# Tuning a nanobody against a Streptomyces MBF1 family protein

The target is a Streptomyces protein of the multiprotein-bridging factor 1 family, and the sequence used here may be just one domain of it. The binding site is mostly helical, with a short connecting loop that exposes a glutamate.

Target sequence: MTEEQARGLGEYIKRLRESKGRGVRELARWSGLDAEVILRLESGHARHPRLDTLSSLASALEITLVDMLAESGQTTACGVPCIAAHLRQCYGHLPESVIREVEERVHRAASENDGVQQDLPPQQT

Starting nanobody: EVQLVESGGGLVQAGESLRLSCAASGSDSDFHFMGWYRQPPGKQREGVAAIDLGGILHYAESVKGRFAISKANAKNTVYLQMNSLRPEDTAVYYCKVISNIATYWGQGTQVTVSS

Modelled complex:
Amino acid sequence: MTEEQARGLGEYIKRLRESKGRGVRELARWSGLDAEVILRLESGHARHPRLDTLSSLASALEITLVDMLAESGQTTACGVPCIAAHLRQCYGHLPESVIREVEERVHRAASENDGVQQDLPPQQT
Amino acid sequence: EVQLVESGGGLVQAGESLRLSCAASGSDSDFHFMGWYRQPPGKQREGVAAIDLGGILHYAESVKGRFAISKANAKNTVYLQMNSLRPEDTAVYYCKVISNIATYWGQGTQVTVSS
């Protein structure tokens, strides 16, 4: 990924971790990753993170892998076809269903006036 | 699309046990997170227990030693065994499952623990 994409992904991961009130070491424990791996990701120094690392973080941060991948795609100037080529180049083992859903999420975000909403948890107060 | 079927809630006395289950069905079956949340009366929703990728188990401090989360991978079903129940465990309990592509929430099941 580009330097801008890596920085954007890192900021996203940090924001999610902080929203859960967790330090880097706690996230490392939750994800089964080394704290140094998380620090490199959050600082934007991991230009080609492993897919299993991203999956472990998505699990620990309670987001989908599509959410993780689409965040980096939303910070690019590329359209939907460009994001699919990028994902195939960077993550050759990524299932086509995931690539298709990232394309849908990026396309839907570009058409946000059409009113598609993310799933929300039920509110109880 | 995935459908979640929650069961096992109800009214029990303090010290008794309940087992919640949440069965996920549908076309999306590769879940990397399965877990339980609860919302006590007048309080914010809180995490209770979860199974992460690789089978890592997580528990809220208030339930450690009393609650046990498990799953049946072949059935895409997650269970919460709740032992030694206390009145403060009274809440609406929600199942949450996350696949590569979507997050799913159950409709919630009421658990009420009377003294």

Residues are numbered sequentially along each chain, with no antibody numbering scheme. Every structure and binding effect described here is a computed prediction, not a measurement.

In the starting model, the nanobody's CDR1 lies against target residues A58, S59 and E62 to T64. CDR2 meets the target's W30, S55 and S59, while CDR3 runs along E62 to V66 and reaches V98. Mutations are always in the nanobody, and each variant is compared with the template, the best design so far.

Variant 1. What does I101W + T103N do in CDR3? Result: predicted affinity falls sharply. In the template, I101 rests against the target's V66 and V98, while T103 only grazes target T64. The variant cannot be placed reliably on the target. Tryptophan may be too bulky here, but the two mutations cannot be judged separately.

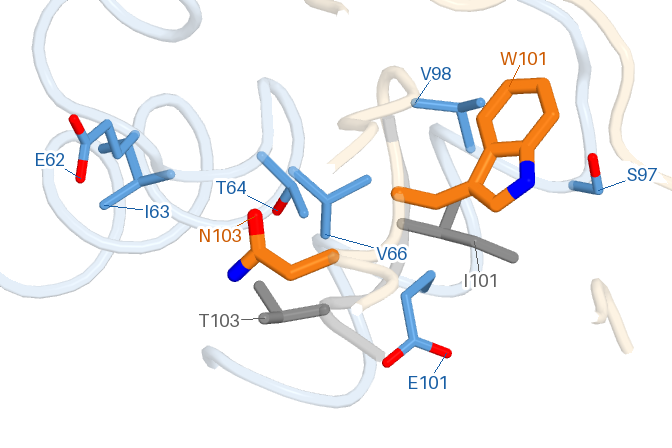
I101W + T103N near target T64, V66 and V98, with old side chains in gray, new ones in orange and target residues in blue. In every panel, a dashed line is a polar contact in that particular model; the discussion ignores those that don't recur across predictions.

Variant 2. How does N100L, also in CDR3, fare? Result: it ranks lower. Leucine keeps the backbone hydrogen bonds to target L65 and V66 and adds contact with the target's Y91, L94 and V102. Next door, the nanobody's I101 shifts, touching target V102 and R105 but losing V98 and its backbone hydrogen bond to R105. That rearrangement may offset the extra hydrophobic contact.

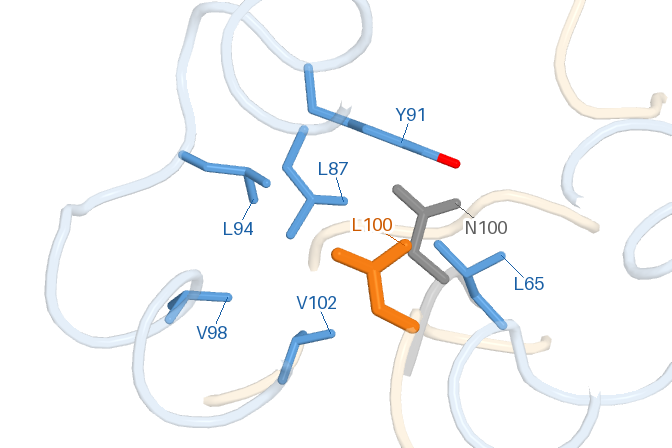
N100L with target L65, Y91, L94 and V102.

Variant 3. What about H58D + I101V, in CDR2 and CDR3? Result: the pair is predicted to impair binding. D58 stays against target W30 and forms salt bridges with the target's R22 and R29. V101 still touches target V66 and V98 but loses the hydrogen bond to R105. Exposed salt bridges often repay little of the cost of shedding water, though either mutation could be responsible.

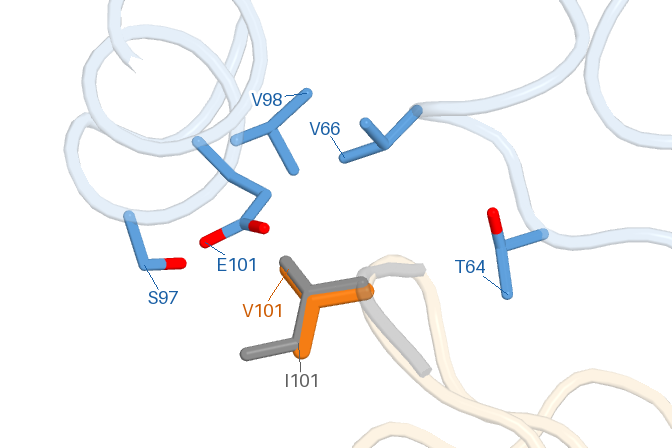
I101V with target V66 and V98.

Variant 4. What happens with H32Y + S99R, in CDR1 and CDR3? Result: the calculation strongly disfavors it. The original H32 nestles against target A58, S59 and T64 and hydrogen bonds to S59 and the I63 backbone, whereas S99 only skims target T64 and L65. Both replacements are larger and might crowd the interface, but no dependable binding geometry emerges to show it.

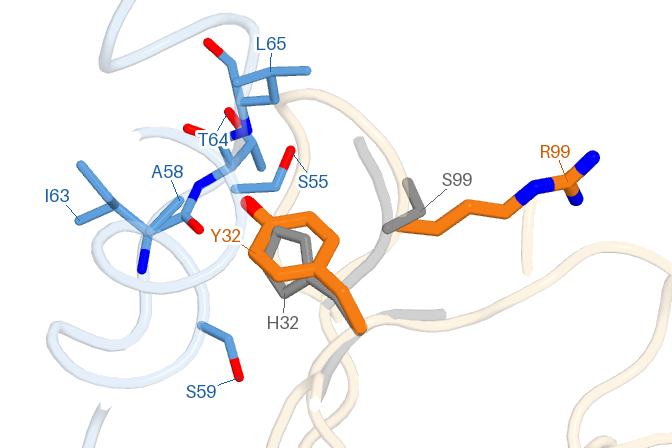
H32Y + S99R laid onto the earlier design's pose, near target A58, S59, T64 and L65.

Variant 5. How does K96N in CDR3 compare? Result: predicted affinity is much lower. The template's lysine forms a salt bridge with target E62. Asparagine is shorter and neutral, so it cannot make that pairing, and the model no longer settles on a clear complex.

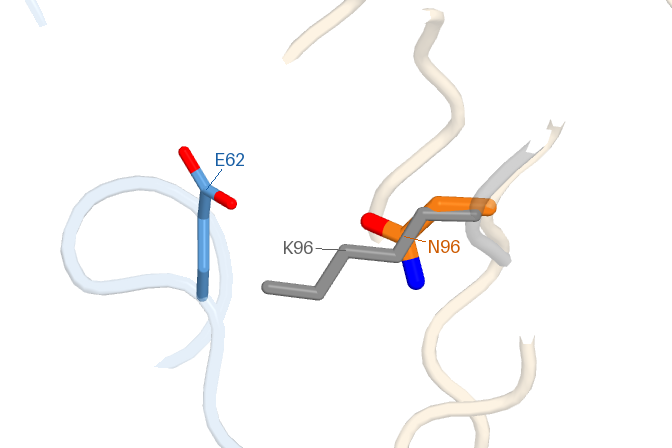
K96N laid onto the earlier design's pose, beside target E62.

Variant 6. What does F33Y + H58N do across CDR1 and CDR2? Result: predicted affinity rises. Y33 keeps phenylalanine's contact with target E62 and adds a hydrogen bond to it, while N58 touches target W30 as histidine did. The nanobody's L53 and I56 also gain contact with target S56 and S31, respectively. A hydroxyl suits a carboxylate partner, but the credit belongs to the pair. Both mutations enter the template.

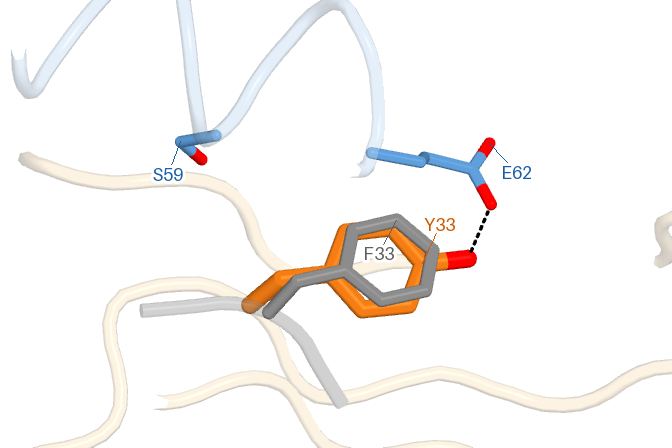
F33Y with target S59 and E62.

Variant 7. What about D52T in CDR2? Result: it is predicted to improve binding. Aspartate only brushed target W30, S59 and A60. Threonine fits against W30 and S59 and hydrogen bonds to the W30 backbone. A small neutral side chain probably sits here more easily than a charge with no partner. The template now carries F33Y + D52T + H58N.

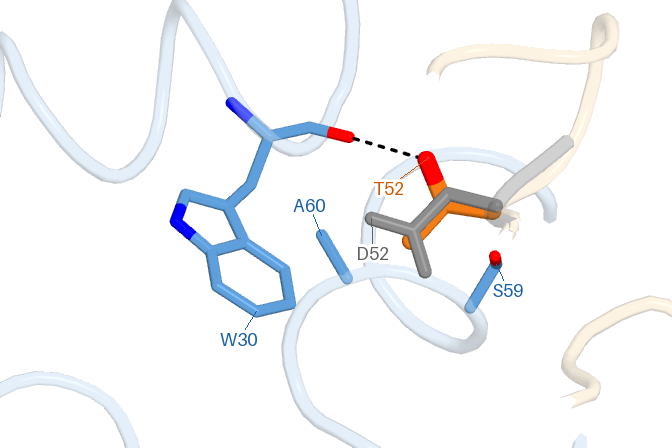
D52T with target W30, S59 and A60.

Variant 8. How does Y33I fare in CDR1? Result: it ranks far lower. Isoleucine touches target S59 and gives up both of tyrosine's interactions with E62. The nanobody's H32 loses its hold on target I63 and T64, and framework residue Y37 no longer lies against E62. The ring seems to support its neighbors as well as making its own contacts.

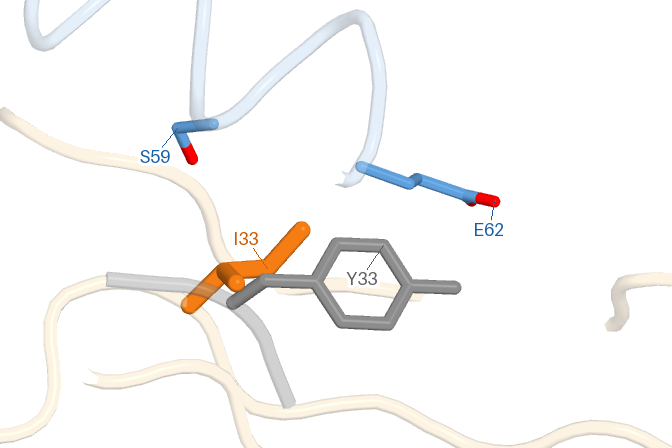
Y33I with target S59 and E62.

Variant 9. What follows from Y33F + I101Y? Result: predicted affinity is about the same. F33 keeps its ring against target E62 without the hydrogen bond. Where I101 touched only target V66, Y101 also reaches V98 and E101 and hydrogen bonds to S97 and R105. Either these gains offset the lost hydroxyl or neither change matters much. The template stays as it is.

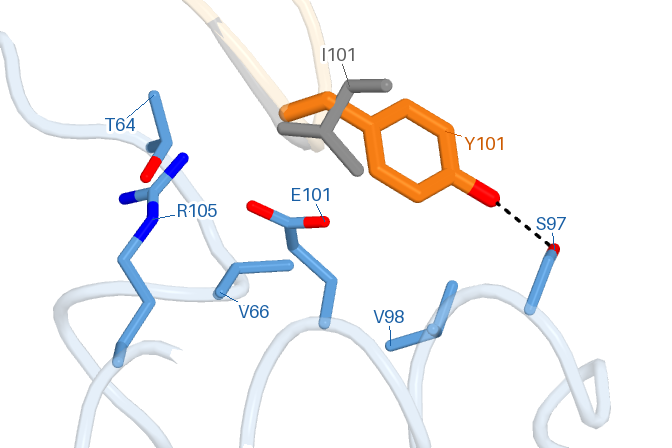
I101Y with target V66, S97, V98, E101 and R105.

Variant 10. What does I56S + S99N do in CDR2 and CDR3? Result: the ranking barely moves. The nanobody's position 56 loses its contact with target S31, and its I101 slips off target V66. N99, like the serine before it, only grazes target T64 and L65. Both mutated positions appear peripheral.

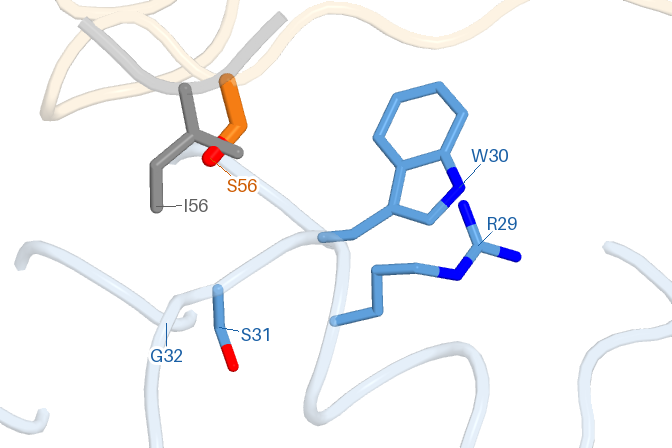
I56S with target R29, W30 and S31.

Variant 11. How does I101L compare in CDR3? Result: the calculation shows no clear preference. Leucine touches target V98 where isoleucine touched V66, apparently trading one hydrophobic contact for a similar one.

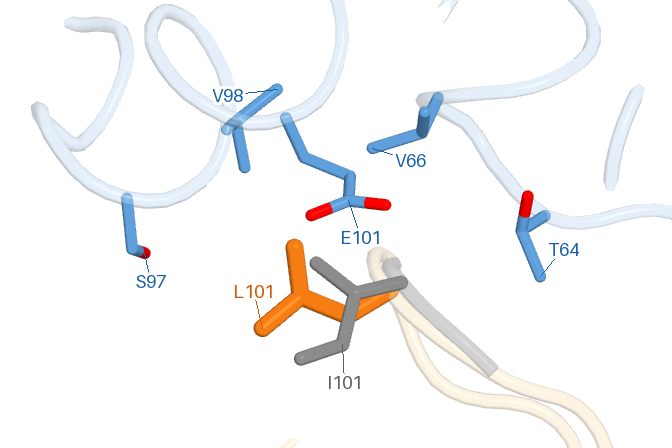
I101L with target V66 and V98.

Variant 12. What happens with Y33G in CDR1? Result: predicted affinity falls steeply. Glycine leaves nothing to meet target E62. The nanobody's Y37 loses its snug fit against E62, and its T52 loses close contact with target W30 and S59. New contacts from nanobody I56 and N58 to W30 do not compensate. As with isoleucine, removing the ring seems to loosen the surrounding interface.

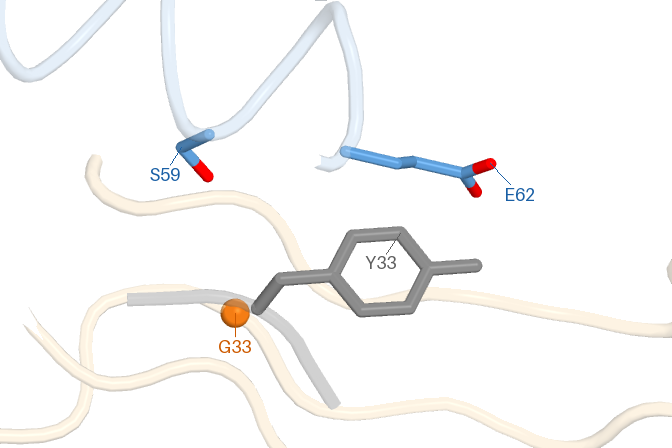
Y33G with target S59 and E62.

Variant 13. What about T52Y in CDR2? Result: predicted binding is essentially unchanged. Tyrosine gives up the hydrogen bond to the target's W30 backbone, makes one to R22, and lies against W30 and A60. The position evidently has room for a ring, and the exchanged contacts seem to balance.

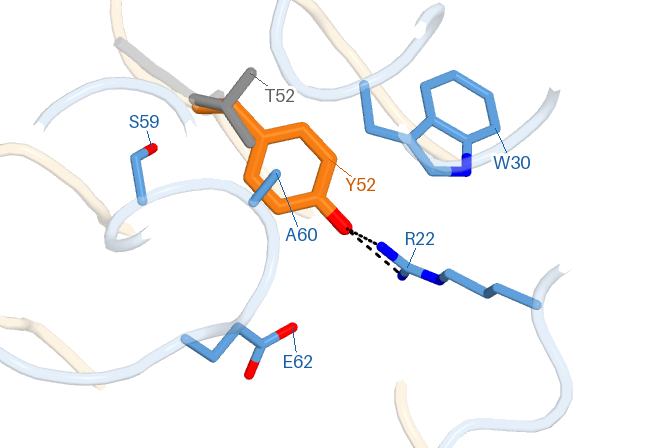
T52Y with target R22, W30 and A60.

Variant 14. How does K96H fare in CDR3? Result: it ranks about level with the template. Histidine hardly reaches target E62, so the salt bridge is gone, while the nanobody's N58 gains a hydrogen bond to target W30. The contacts do not explain the contrast with K96N. That variant was built on the earlier template, so the Y33 hydrogen bond to E62 may now make the lysine less necessary.

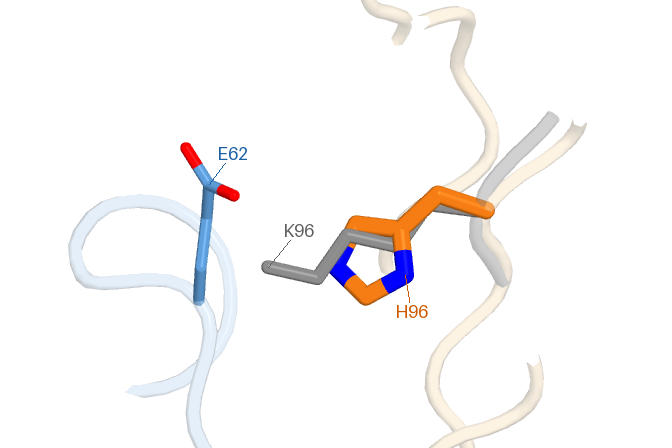
K96H beside target E62.

Variant 15. What does T52N do in CDR2? Result: predicted affinity holds steady. Asparagine swaps threonine's contacts with target W30 for hydrogen bonds to S59, including its backbone. Three neutral polar residues now perform alike here, which suggests that removing aspartate mattered more than any one hydrogen bond.

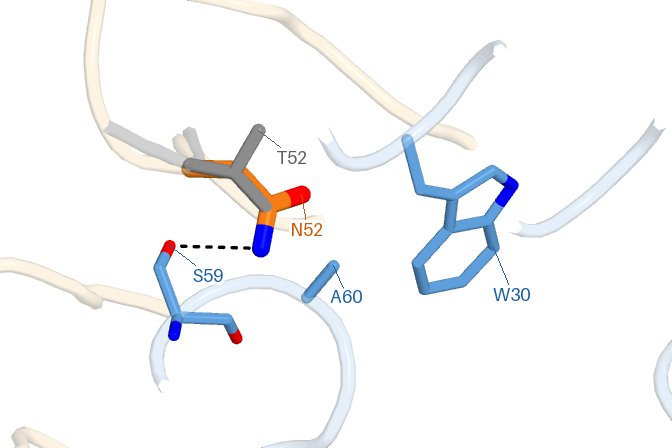
T52N with target W30, S59 and A60.

Variant 16. How does N100L fare on the current template? Result: it is neither favored nor disfavored. The backbone hydrogen bonds to target L65 and V66 persist, and leucine reaches the target's L87, Y91 and V102. The nanobody shifts, bringing its K96 near the like-charged target K20, which may cancel any gain. Leucine has brought no predicted benefit on either template.

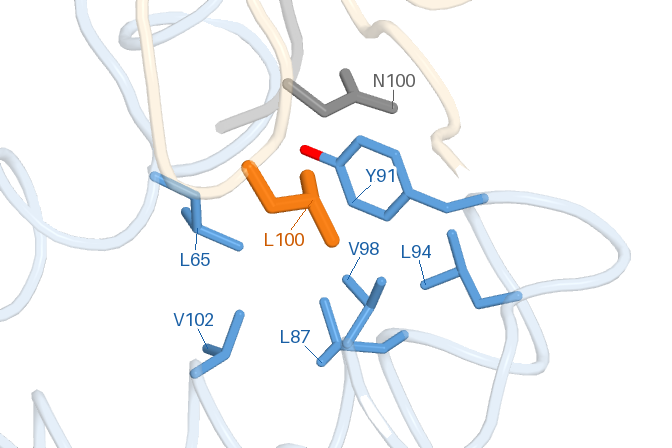
N100L with target L65, L87, Y91 and V102.

Variant 17. What follows from Y33D + T103V, in CDR1 and CDR3? Result: the pair is predicted to impair binding severely. D33 leaves target E62 and hydrogen bonds to S59, while V103 gains contact with target I63. The nanobody's H32 loses both hydrogen bonds and its contact with target A58. Losing the ring and placing an acid near E62 is the likely cause, given the other position 33 variants, although T103V is not tested alone.

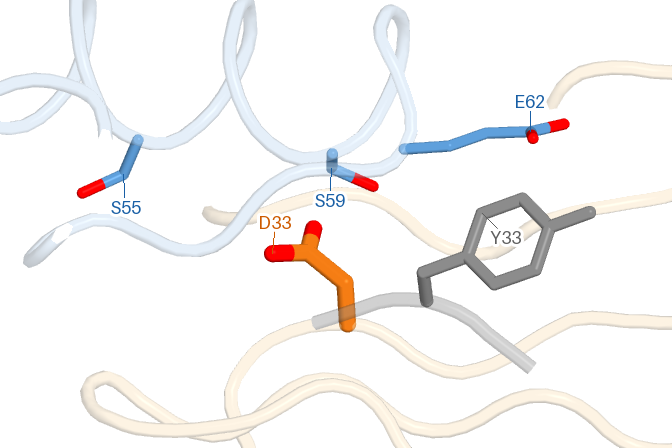
Y33D with target S55, S59 and E62.

Variant 18. What about H32S + N100S, in CDR1 and CDR3? Result: predicted affinity changes little. Both serines lose the side-chain contacts of the residues they replace. Yet S32 keeps its backbone hydrogen bond to target S59, and S100 keeps those to target L65 and V66. The main chain appears to do much of the work at these positions.

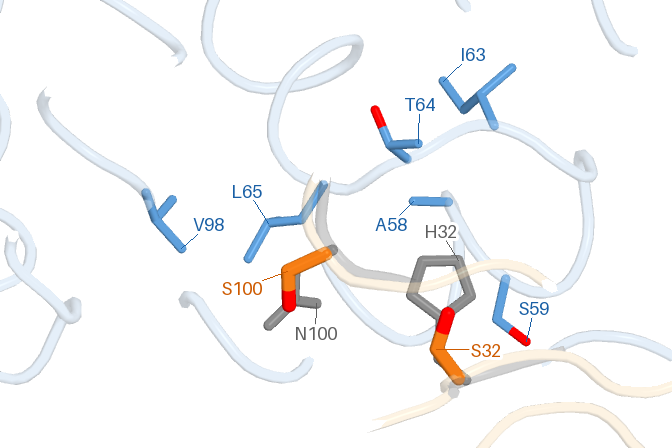
H32S + N100S with target A58, S59, I63, T64 and L65.

Variant 19. What does A102T do in CDR3? Result: predicted affinity is far lower. Alanine makes only glancing contact with target T64, and with threonine the model finds no trustworthy placement. The contacts do not explain this, though a branched side chain might crowd T64 or alter the loop's shape.

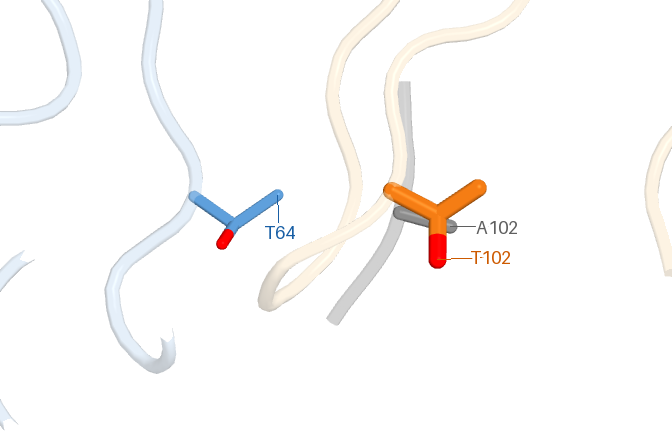
A102T laid onto the earlier design's pose, beside target T64.

The best design overall is variant 7, carrying F33Y + D52T + H58N. It ranks far higher than the starting nanobody, although its predicted interface is only moderately confident.

Final nanobody: EVQLVESGGGLVQAGESLRLSCAASGSDSDFHYMGWYRQPPGKQREGVAAITLGGILNYAESVKGRFAISKANAKNTVYLQMNSLRPEDTAVYYCKVISNIATYWGQGTQVTVSS

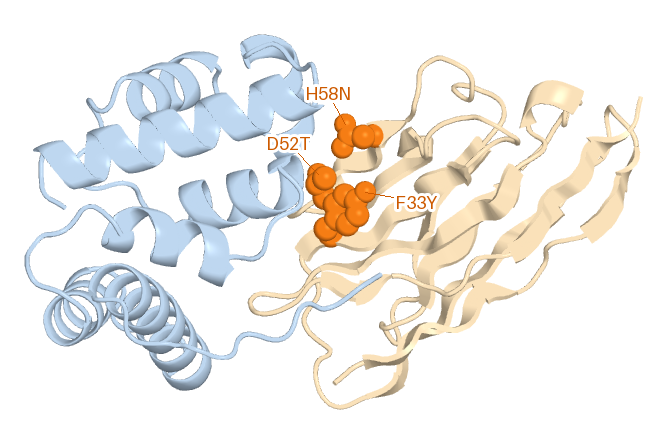
The final complex, with the target in pale blue, the nanobody in pale orange and side chains that differ from the start as orange spheres.

So what does this target want from a binder? The predictions favor an interface built around target E62, met by the nanobody's Y33, Y37, K96 and I98. Position 33 needs an aromatic ring, with tyrosine the best-supported choice and phenylalanine tolerated alongside I101Y. Lysine is the safe option at 96, though histidine is tolerated in the final template. Facing target W30 and S59, the calculation prefers a neutral polar residue at 52, whether threonine, asparagine or tyrosine, to aspartate.

The nanobody's positions 32 and 100 supply backbone hydrogen bonds to target S59, L65 and V66, and both accept serine. Position 101 takes isoleucine or leucine against the target's V66 and V98 patch. The predictions argue against removing the ring at 33, asparagine at 96 and threonine at 102. They also disfavor I101W + T103N, H32Y + S99R and H58D + I101V, where the individual mutations remain unresolved. Extra hydrophobic contacts or salt bridges do not by themselves ensure higher predicted affinity.